The target is an ASCH domain-containing protein from unclassified Actinoplanes.

Target sequence: MSTLRAITLRAPWSEAVAVGAKLVENRAVNIKWRGEIAIHAGMQADPAADSDSRIIGLLGENASHAATRGAIVAVARLVGCHQARQPDDPSLTCCGRWGMRLYRGKPAWHLVLADVRRLPKPVPCRGYLHIGWWAKDAVEAEVRAQLDSSLSAA

Starting minibinder sequence: MEELLKDGDEKLVSDEKAKKLIKEAKKLVKELGPDKAALEVEVEEENGLKIVSAQFRNGDKIKSFIVKSKNFEYDR

Structure prediction before any mutation:
């Protein structure tokens, strides 16, 4: 039975995580578990993100079109989860430039990521809305093989 | 019951169906054990509307479903 959990983000946000720049994901729920988490790029992109100055500066224009979709692109570690600390002050951001003050009208939950490892090749698979969805055995095996290959090549 | 024993992704189910599925999933987790089966439920809220995502696994089979309801109650 697979032990690999995953989180689905829309392109280009998934790519921003995969390159190691976006280390905070904003969601509406507290996540109590910690540890390894695969970064899955969903089938649906977020083209509104192409106008975001953080995305433009990091990935260039038209990033949502260029980014991988429908695949696991990286593995990271979920190291923290907390609500934004000063959500009522728009001049302050908990967790820097990637942490939102509000998510869906409430203080955002910040999922803090570390140790991002980009996979040499994306591993195609479907994703789920559920945060921390379990990868199937075949998907986990391919992700593990790619991580082992990347380590061996170093 | 049989829905929980196969793969599936239901983007919206009724409150009553979700309560039945969650109750049955908890029973299956007890019967099969935590090494074989698991249920995880996430509840978020936007403007009084609860958005519930659930995932039940049984071996390599995954059943996912979503409830959108103002009055859904989840008791861990």
């Amino acid at each position: 039975m697979s032990t690999l959990r995953a989180i689905t983000l829309r392109a280009p946000w998934s790519e921003a995580v995969a390159v190691g720049a976006k280390l905070v994901e904003n969601r509406a729920v507290n996540i109590k578990w910690r540890g390894e988490i695969a970064i899955h790029a969903g089938m649906q992109a977020d083209p509104a993100a192409d106008s975001d100055s953080r995305i433009i500066g990091l990935l260039g224009e038209n990033a949502s079109h260029a980014a991988t979709r429908g695949a696991i692109v990286a593995v990271a570690r979920l190291v923290g989860c907390h609500q934004a600390r000063q959500p009522d002050d728009p001049s302050l951001t908990c967790c820097g430039r990637w942490g939102m003050r509000l998510y869906r009208g409430k203080p955002a939950w910040h999922l803090v990521l570390a140790d991002v490892r980009r996979l040499p090749k994306p591993v195609p698979c479907r994703g789920y809305l559920h945060i921390g969805w379990w990868a199937k055995d075949a998907v986990e095996a391919e992700v593990r093989a790619q991580l082992d290959s990347s380590l061996s090549a170093a | 019951m049989e829905e929980l024993l196969k793969d599936g992704d239901e983007k919206l189910v009724s409150d009553e169906k979700a309560k039945k599925l969650i109750k049955e999933a908890k029973k299956l987790v007890k019967e099969l054990g935590p090494d074989k089966a698991a249920l995880e439920v996430e509840v978020e809220e936007e403007n009084g509307l609860k958005i519930v995502s659930a995932q039940f696994r049984n071996g390599d089979k995954i059943k996912s479903f979503i409830v959108k309801s103002k009055n859904f109650e989840y008791d861990r």

Every structure and outcome here is computed, and none is measured in an experiment.

What verdict would you give the binder mutation Gln55 to Ser for binding the target? Very unfavourable; predicted binding drops far below that of the starting design, our reference. Gln55, on the binder's second strand, lies against the target's His130, Trp133 and Trp134 and hydrogen-bonds to the Trp134 backbone. With serine, the binder cannot be placed reliably, perhaps because so short a side chain leaves these rings uncovered.

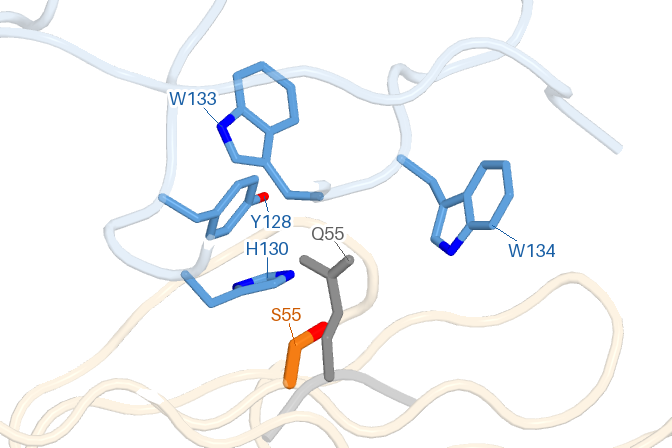
Gln55 to Ser, with the old side chain in gray, the new one in orange, and the target's Tyr128, His130, Trp133 and Trp134 in blue. These views use one predicted model apiece and draw its polar contacts as dashes; the description keeps to bonds found in a majority of the models.

What happens to affinity when Ser53 to Lys is introduced into the binder? Predicted affinity holds steady, so the reference stays. This second-strand serine only grazes the target's Leu129 and His130. Lysine rests against Leu129 but brings its positive charge near the target's Arg104, while the binder's Ile66 loses its own contact with Leu129. The gains and losses may cancel.

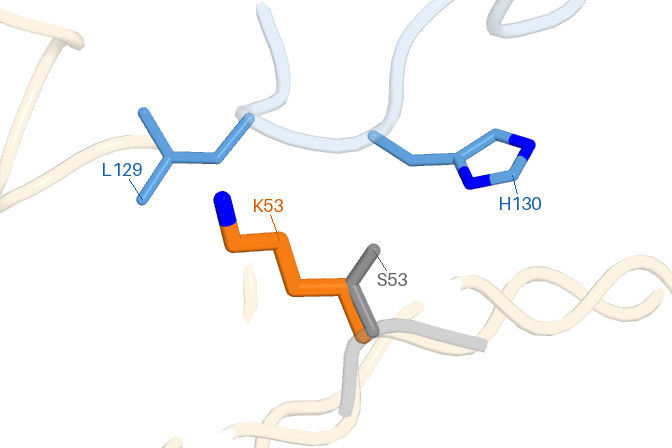
Ser53 to Lys, beside the target's Leu129 and His130.

Is binding preserved, improved, or reduced following Arg57 to Val? Greatly reduced, in the prediction. From the second strand, Arg57 reaches the target's Met1 and Trp134 and hydrogen-bonds to the backbone of its Ser2. Valine suits a strand but has neither that reach nor a side-chain hydrogen-bond donor, which may be why the design finds no convincing placement.

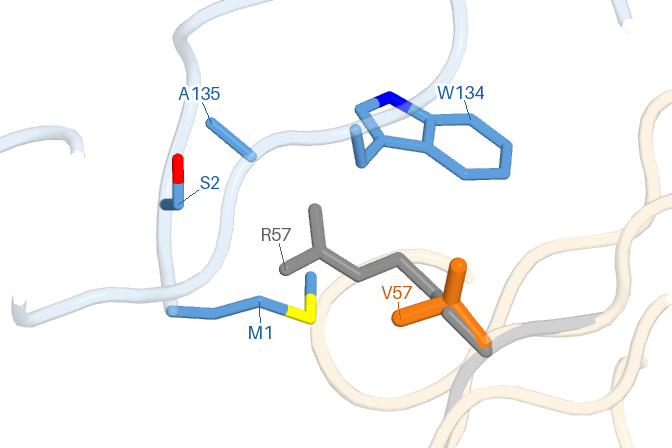
Arg57 to Val, laid onto the reference pose, with the target's Met1, Ser2, Trp134 and Ala135.

Is binding enhanced by the Arg57 to Glu variant? No, predicted binding is severely diminished, and the binder's position becomes uncertain. Glutamate is longer than valine and polar, but it reverses the charge and cannot donate a hydrogen bond to the target's Ser2 backbone. Both replacements suggest that arginine's length and donor groups matter here.

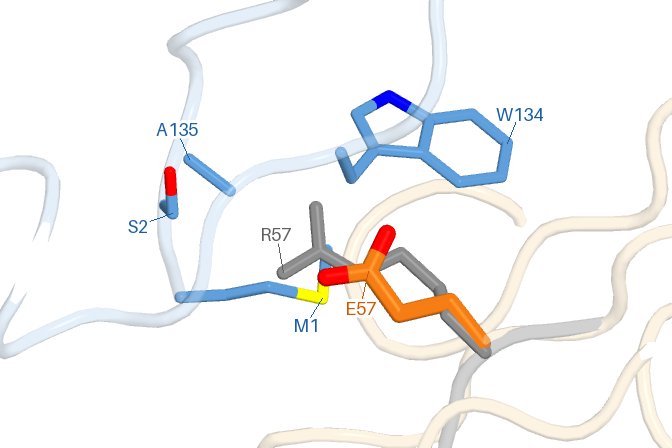
Arg57 to Glu, laid onto the reference pose, near the target's Met1, Ser2, Trp134 and Ala135.

What does Gln55 to Leu do to the binder's affinity? Nothing meaningful; modelled affinity holds steady, and the reference keeps glutamine. Leucine gives up the hydrogen bond to the target's Trp134 backbone, but still covers His130, Trp133 and Trp134 and also reaches Tyr128. Set beside serine, this suggests that the bond is dispensable if the side chain packs well enough.

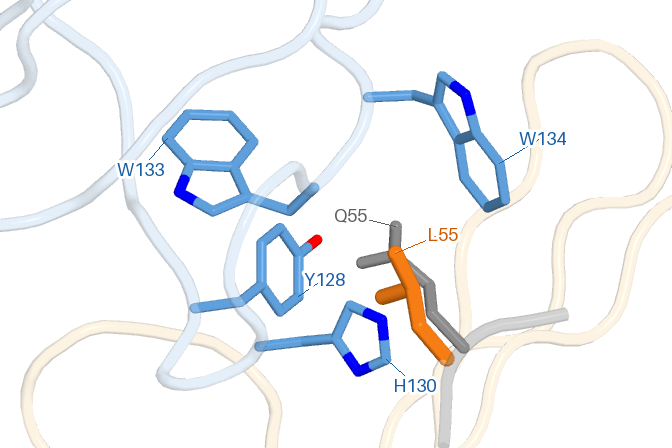
Gln55 to Leu, among the target's Tyr128, His130, Trp133 and Trp134.

Should we expect Ser53 to Glu to leave binding intact, or change it? Change it, and much for the worse, according to the prediction. Serine sits lightly by the target's Leu129 and His130, whereas glutamate yields no dependable complex. Since lysine is tolerated, size alone is an unlikely cause. The negative charge may be unwelcome, though the contacts do not show why.

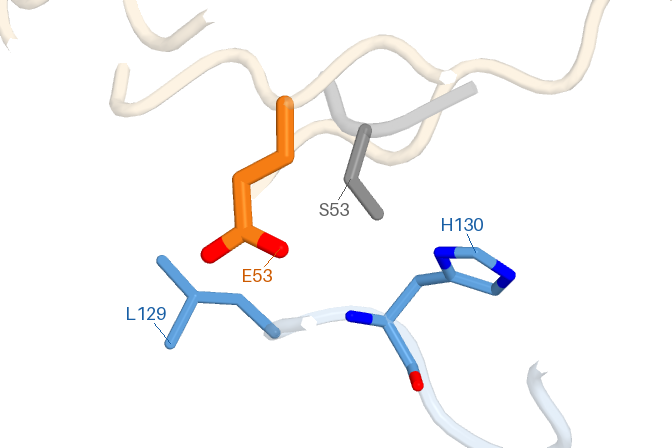
Ser53 to Glu, next to the target's Leu129 and His130.

How would you judge Glu40 to Gln for binding the target? Unfavourable; predicted binding goes down. Glu40, on the first strand, forms a salt bridge with the target's Arg5, hydrogen-bonds to His130 and leans on Trp134. Glutamine has nearly the same shape without the charge, and the binder no longer settles clearly, so the salt bridge probably matters.

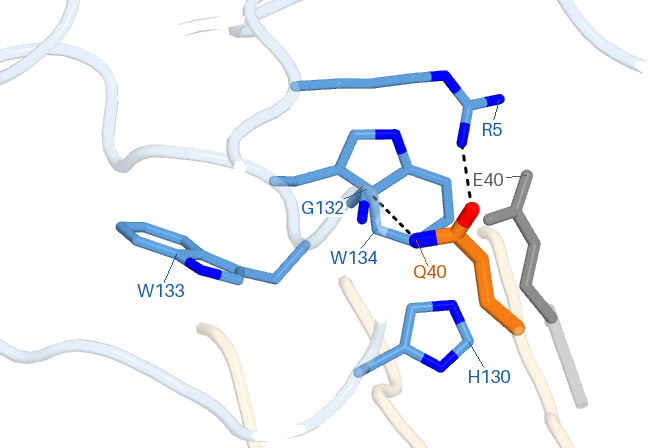
Glu40 to Gln, with the target's Arg5, His130 and Trp134 among the residues drawn.

What happens to affinity when the binder receives Leu12 to Pro? Predicted affinity rises, and this design becomes the reference. Neither residue at this loop position keeps a consistent contact with the target, but the binder shifts. Its Asp7 gains a salt bridge with the target's Arg126, plus a hydrogen bond and packing with Tyr128, while the binder's Glu42 leaves the target's His130 and Ile131. Proline restricts the backbone, so it may act indirectly by shaping the loop.

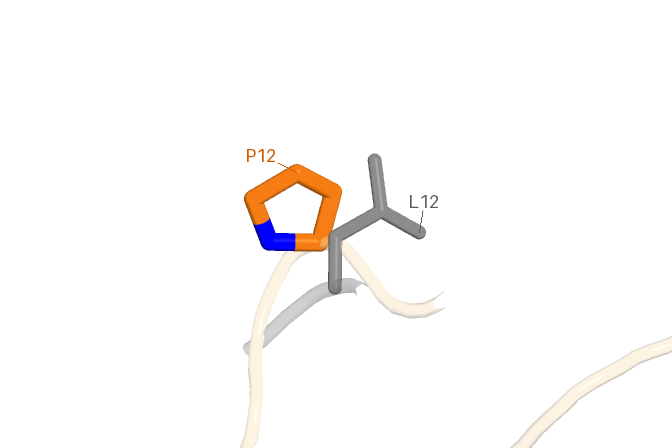
Leu12 to Pro, with no target residue close enough to be drawn.

Is binding preserved, improved, or reduced after Ile51 to Met? Reduced, as computed. Both side chains at this second-strand position touch the target's Val29, so the contacts do not explain the loss. One possibility is that branched isoleucine supports the strand better than flexible methionine.

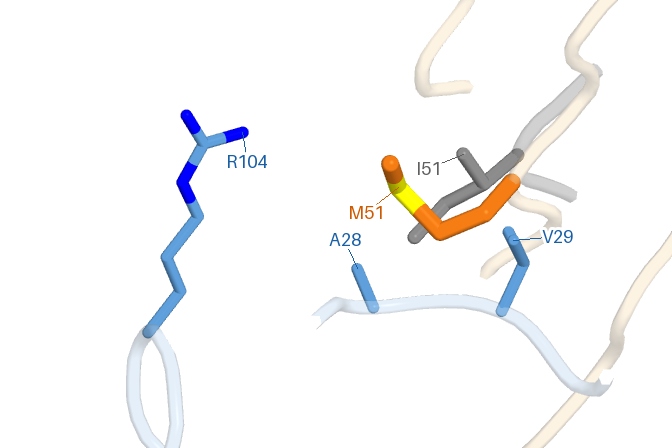
Ile51 to Met, near the target's Ala28, Val29 and Arg104.

Does the Ala37 to Gln variant enhance binding? No, predicted binding is sharply diminished. Ala37, on the first strand, just brushes the target's Met1, and with glutamine no trustworthy arrangement emerges. There may be too little room for a larger residue, though so faint a contact cannot establish that.

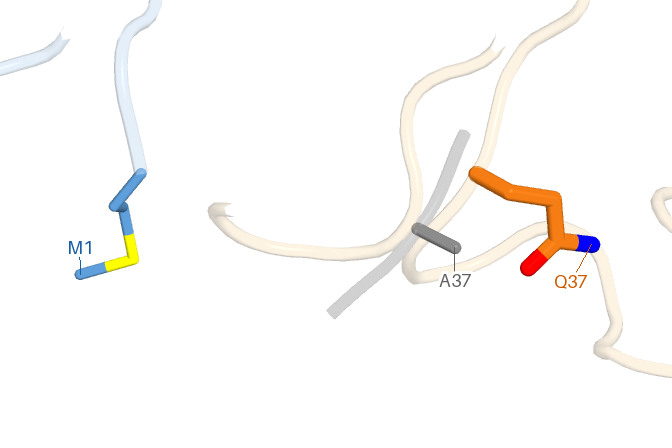
Ala37 to Gln, beside the target's Met1.

What does Ile62 to Trp do to affinity? It lowers predicted affinity. Ile62, on the third strand, sits against the target's Tyr128 and Trp134. Tryptophan keeps Tyr128 but trades Trp134 for Lys136. The binder moves, restoring the earlier contacts of its Glu42 and losing those its Asp7 has gained. The large ring seems not to fit where isoleucine does.

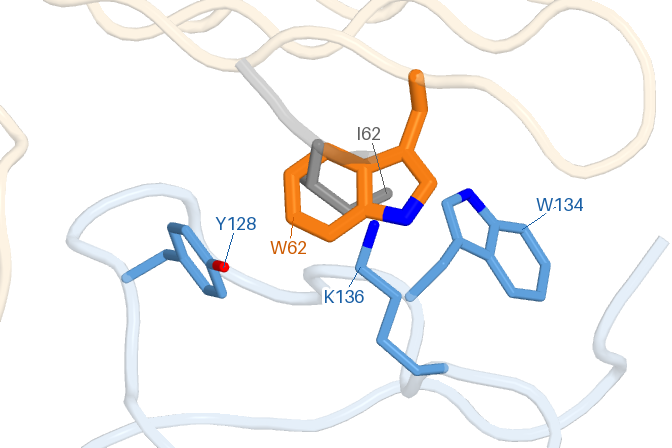
Ile62 to Trp, with the target's Tyr128, Trp134 and Lys136.

Would you expect Ser64 to Thr to leave binding intact, or change it? The predicted change is for the worse. In the reference, this third-strand serine touches the target's Tyr128 and hydrogen-bonds to the backbone of Leu129 and His130. Threonine contacts Tyr128 and His130 but loses those bonds, and the salt bridge from the binder's Glu42 to the target's Lys32 goes too. The added methyl may push the hydroxyl out of position.

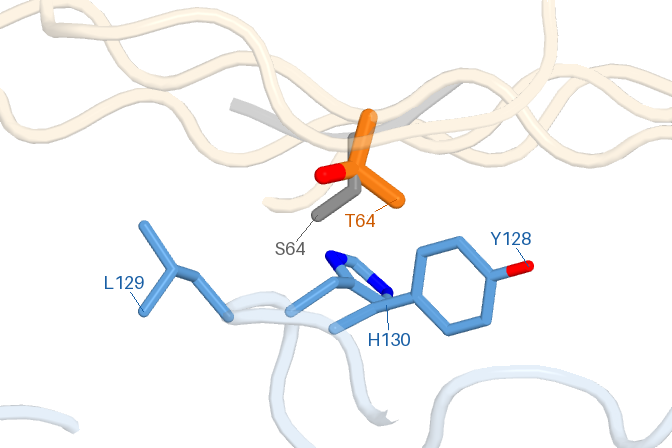
Ser64 to Thr, alongside the target's Tyr128, Leu129 and His130.

What verdict would you give Glu42 to Gln? Favourable; predicted binding goes up, and Gln42 joins Pro12 in the reference. This first-strand position exchanges its salt bridge with the target's Lys32 for packing against Val29, His130 and Ile131 and a hydrogen bond to the Ile131 backbone. The binder shifts, so that its Glu44 pairs with the target's Arg104 and its Glu10 meets Tyr128, while its Asp7 releases the target's Arg126 and Tyr128. Glutamate occupies a similar spot in the starting design, but a neutral amide is probably easier to bury there.

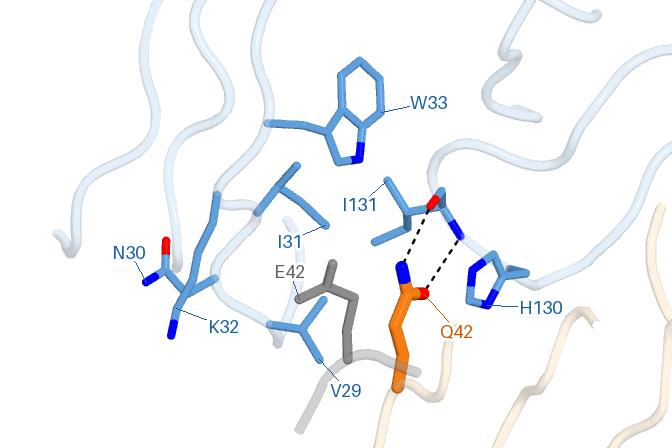
Glu42 to Gln, with target residues including Val29, Lys32, His130 and Ile131.

What happens to affinity when Glu44 to Asp is introduced? Computed affinity falls steeply. Yet aspartate, on the first strand, retains the contacts with the target's Ala28 and Val29 and the salt bridge with Arg104, so these do not account for the drop. The shorter side chain might reach the same partners with poorer geometry.

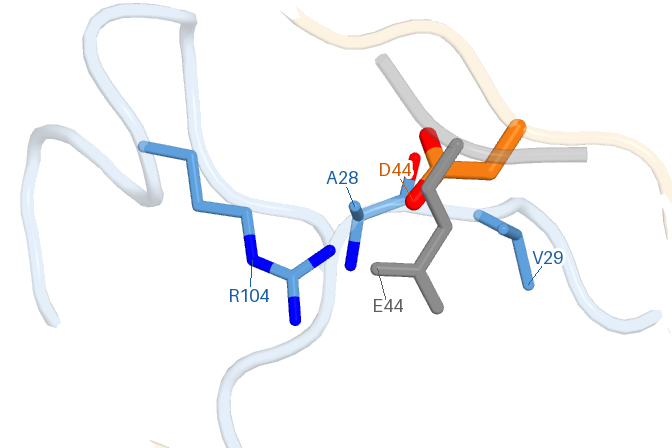
Glu44 to Asp, near the target's Ala28, Val29 and Arg104.

Is binding preserved, improved, or reduced following Glu10 to Tyr? It is predicted to be reduced. The loop's Glu10 lies against the target's Tyr128, whereas tyrosine only skims Tyr128 and Leu129. A salt bridge gained between the binder's Asp9 and the target's Arg126 apparently does not compensate. A larger side chain need not make more contact.

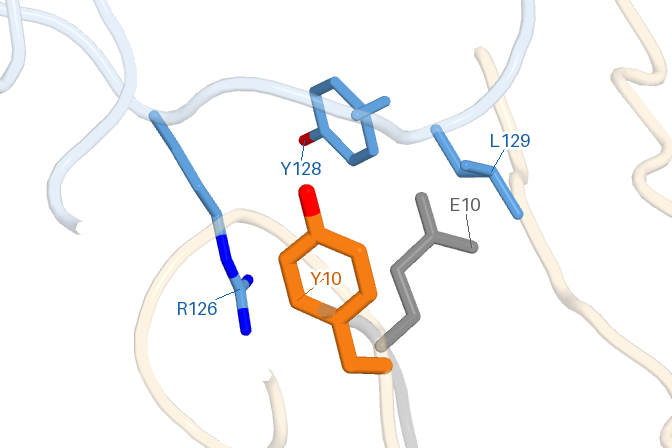
Glu10 to Tyr, with the target's Arg126, Tyr128 and Leu129.

Is binding enhanced by the Glu45 to Leu variant? No, modelled binding is essentially unaltered, and the mutation is not carried forward. Glu45, on the first strand, forms a salt bridge with the target's Lys106, while leucine hardly reaches Lys106 or Arg104. This bridge seems to contribute little, as is common for charge pairs exposed to water.

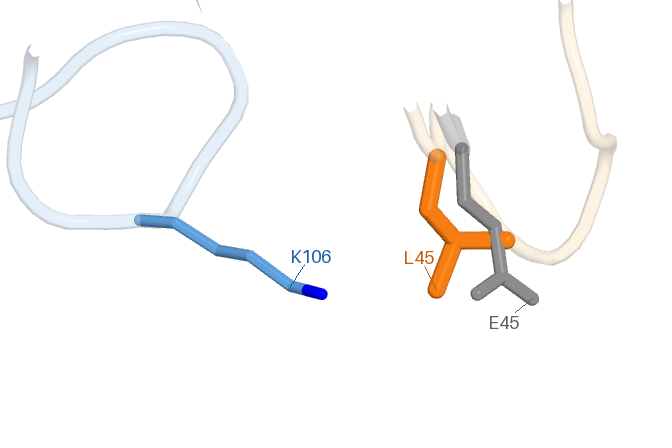
Glu45 to Leu, beside the target's Lys106.

What does Gln55 to Asn do to the binder's affinity? It raises predicted affinity, making this design the reference. Asparagine stays against the target's His130, Trp133 and Trp134, but hydrogen-bonds to the backbone of Gly132 instead of Trp134. The binder's Leu4 and Asp9 also gain contacts with the target's Tyr103 and Gly127, respectively. Asparagine may be large enough to cover the rings, unlike serine, while offering a well-placed bond that leucine cannot, although those two were tested on the starting design.

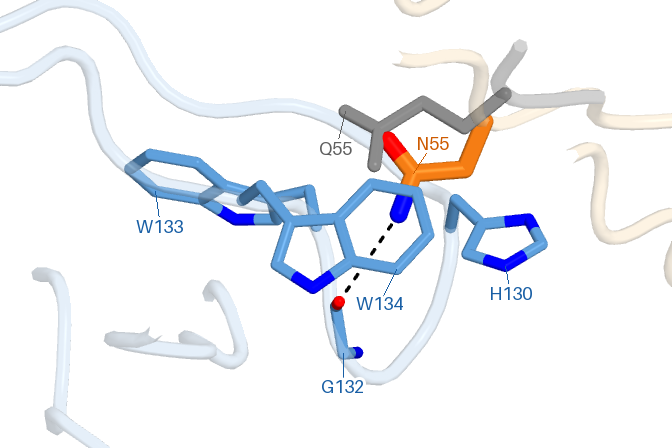
Gln55 to Asn, among the target's His130, Gly132, Trp133 and Trp134.

Should we expect Phe56 to Val to leave binding intact, or change it? Change it; predicted binding is far worse. Phe56, on the second strand, has only glancing contact with the target's Trp134, yet valine leaves the complex poorly defined. Direct contact does not explain this. The ring may support the binder's own fold, holding Asn55 and Arg57 in place.

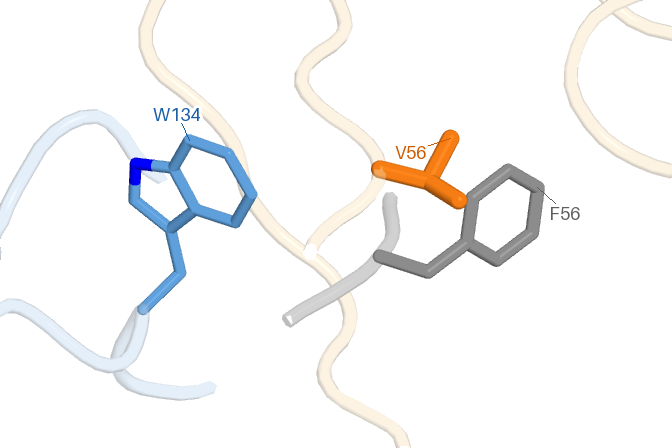
Phe56 to Val, laid onto the reference pose, with the target's Trp134.

The best design overall carries Leu12 to Pro, Glu42 to Gln and Gln55 to Asn. It is predicted to bind far better than the start, and its interface is modelled with confidence.

Final sequence: MEELLKDGDEKPVSDEKAKKLIKEAKKLVKELGPDKAALEVQVEEENGLKIVSANFRNGDKIKSFIVKSKNFEYDR

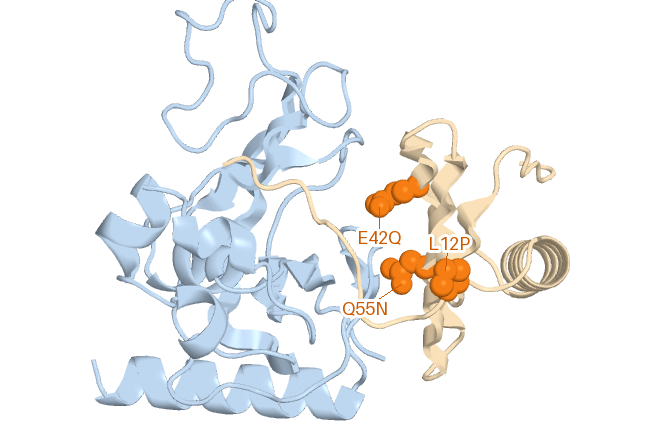
The whole final complex, with the target in pale blue, the binder in pale orange, and side chains that differ from the start as orange spheres.

What, then, does this target want from a binder? The predictions favour strands that cover the target's stretch from Tyr128 to Trp134 and hydrogen-bond to its backbone. On the binder, that means neutral amides at Gln42 and Asn55, a small hydroxyl at Ser64, and a moderately sized hydrophobic side chain at Ile62. They also favour a negative charge at Glu40 for the target's Arg5, glutamate's full length at position 44 for its Arg104, Ile51 against its Val29, and Arg57 spanning its Met1, Ser2 and Trp134. The binder's Pro12 and Phe56 appear to help indirectly, and in the final model its N-terminal loop adds contacts with the target's Arg10, Tyr103 and Gly127, among others.

The predictions disfavour shrinking binder position 55 to serine, neutralising Glu40, shortening Glu44, putting glutamate at 53, or giving up Phe56 or Arg57. They also weigh against the bulkier residues tried at 10, 37, 62 and 64, and against methionine at 51, while the salt bridge from Glu45 appears optional.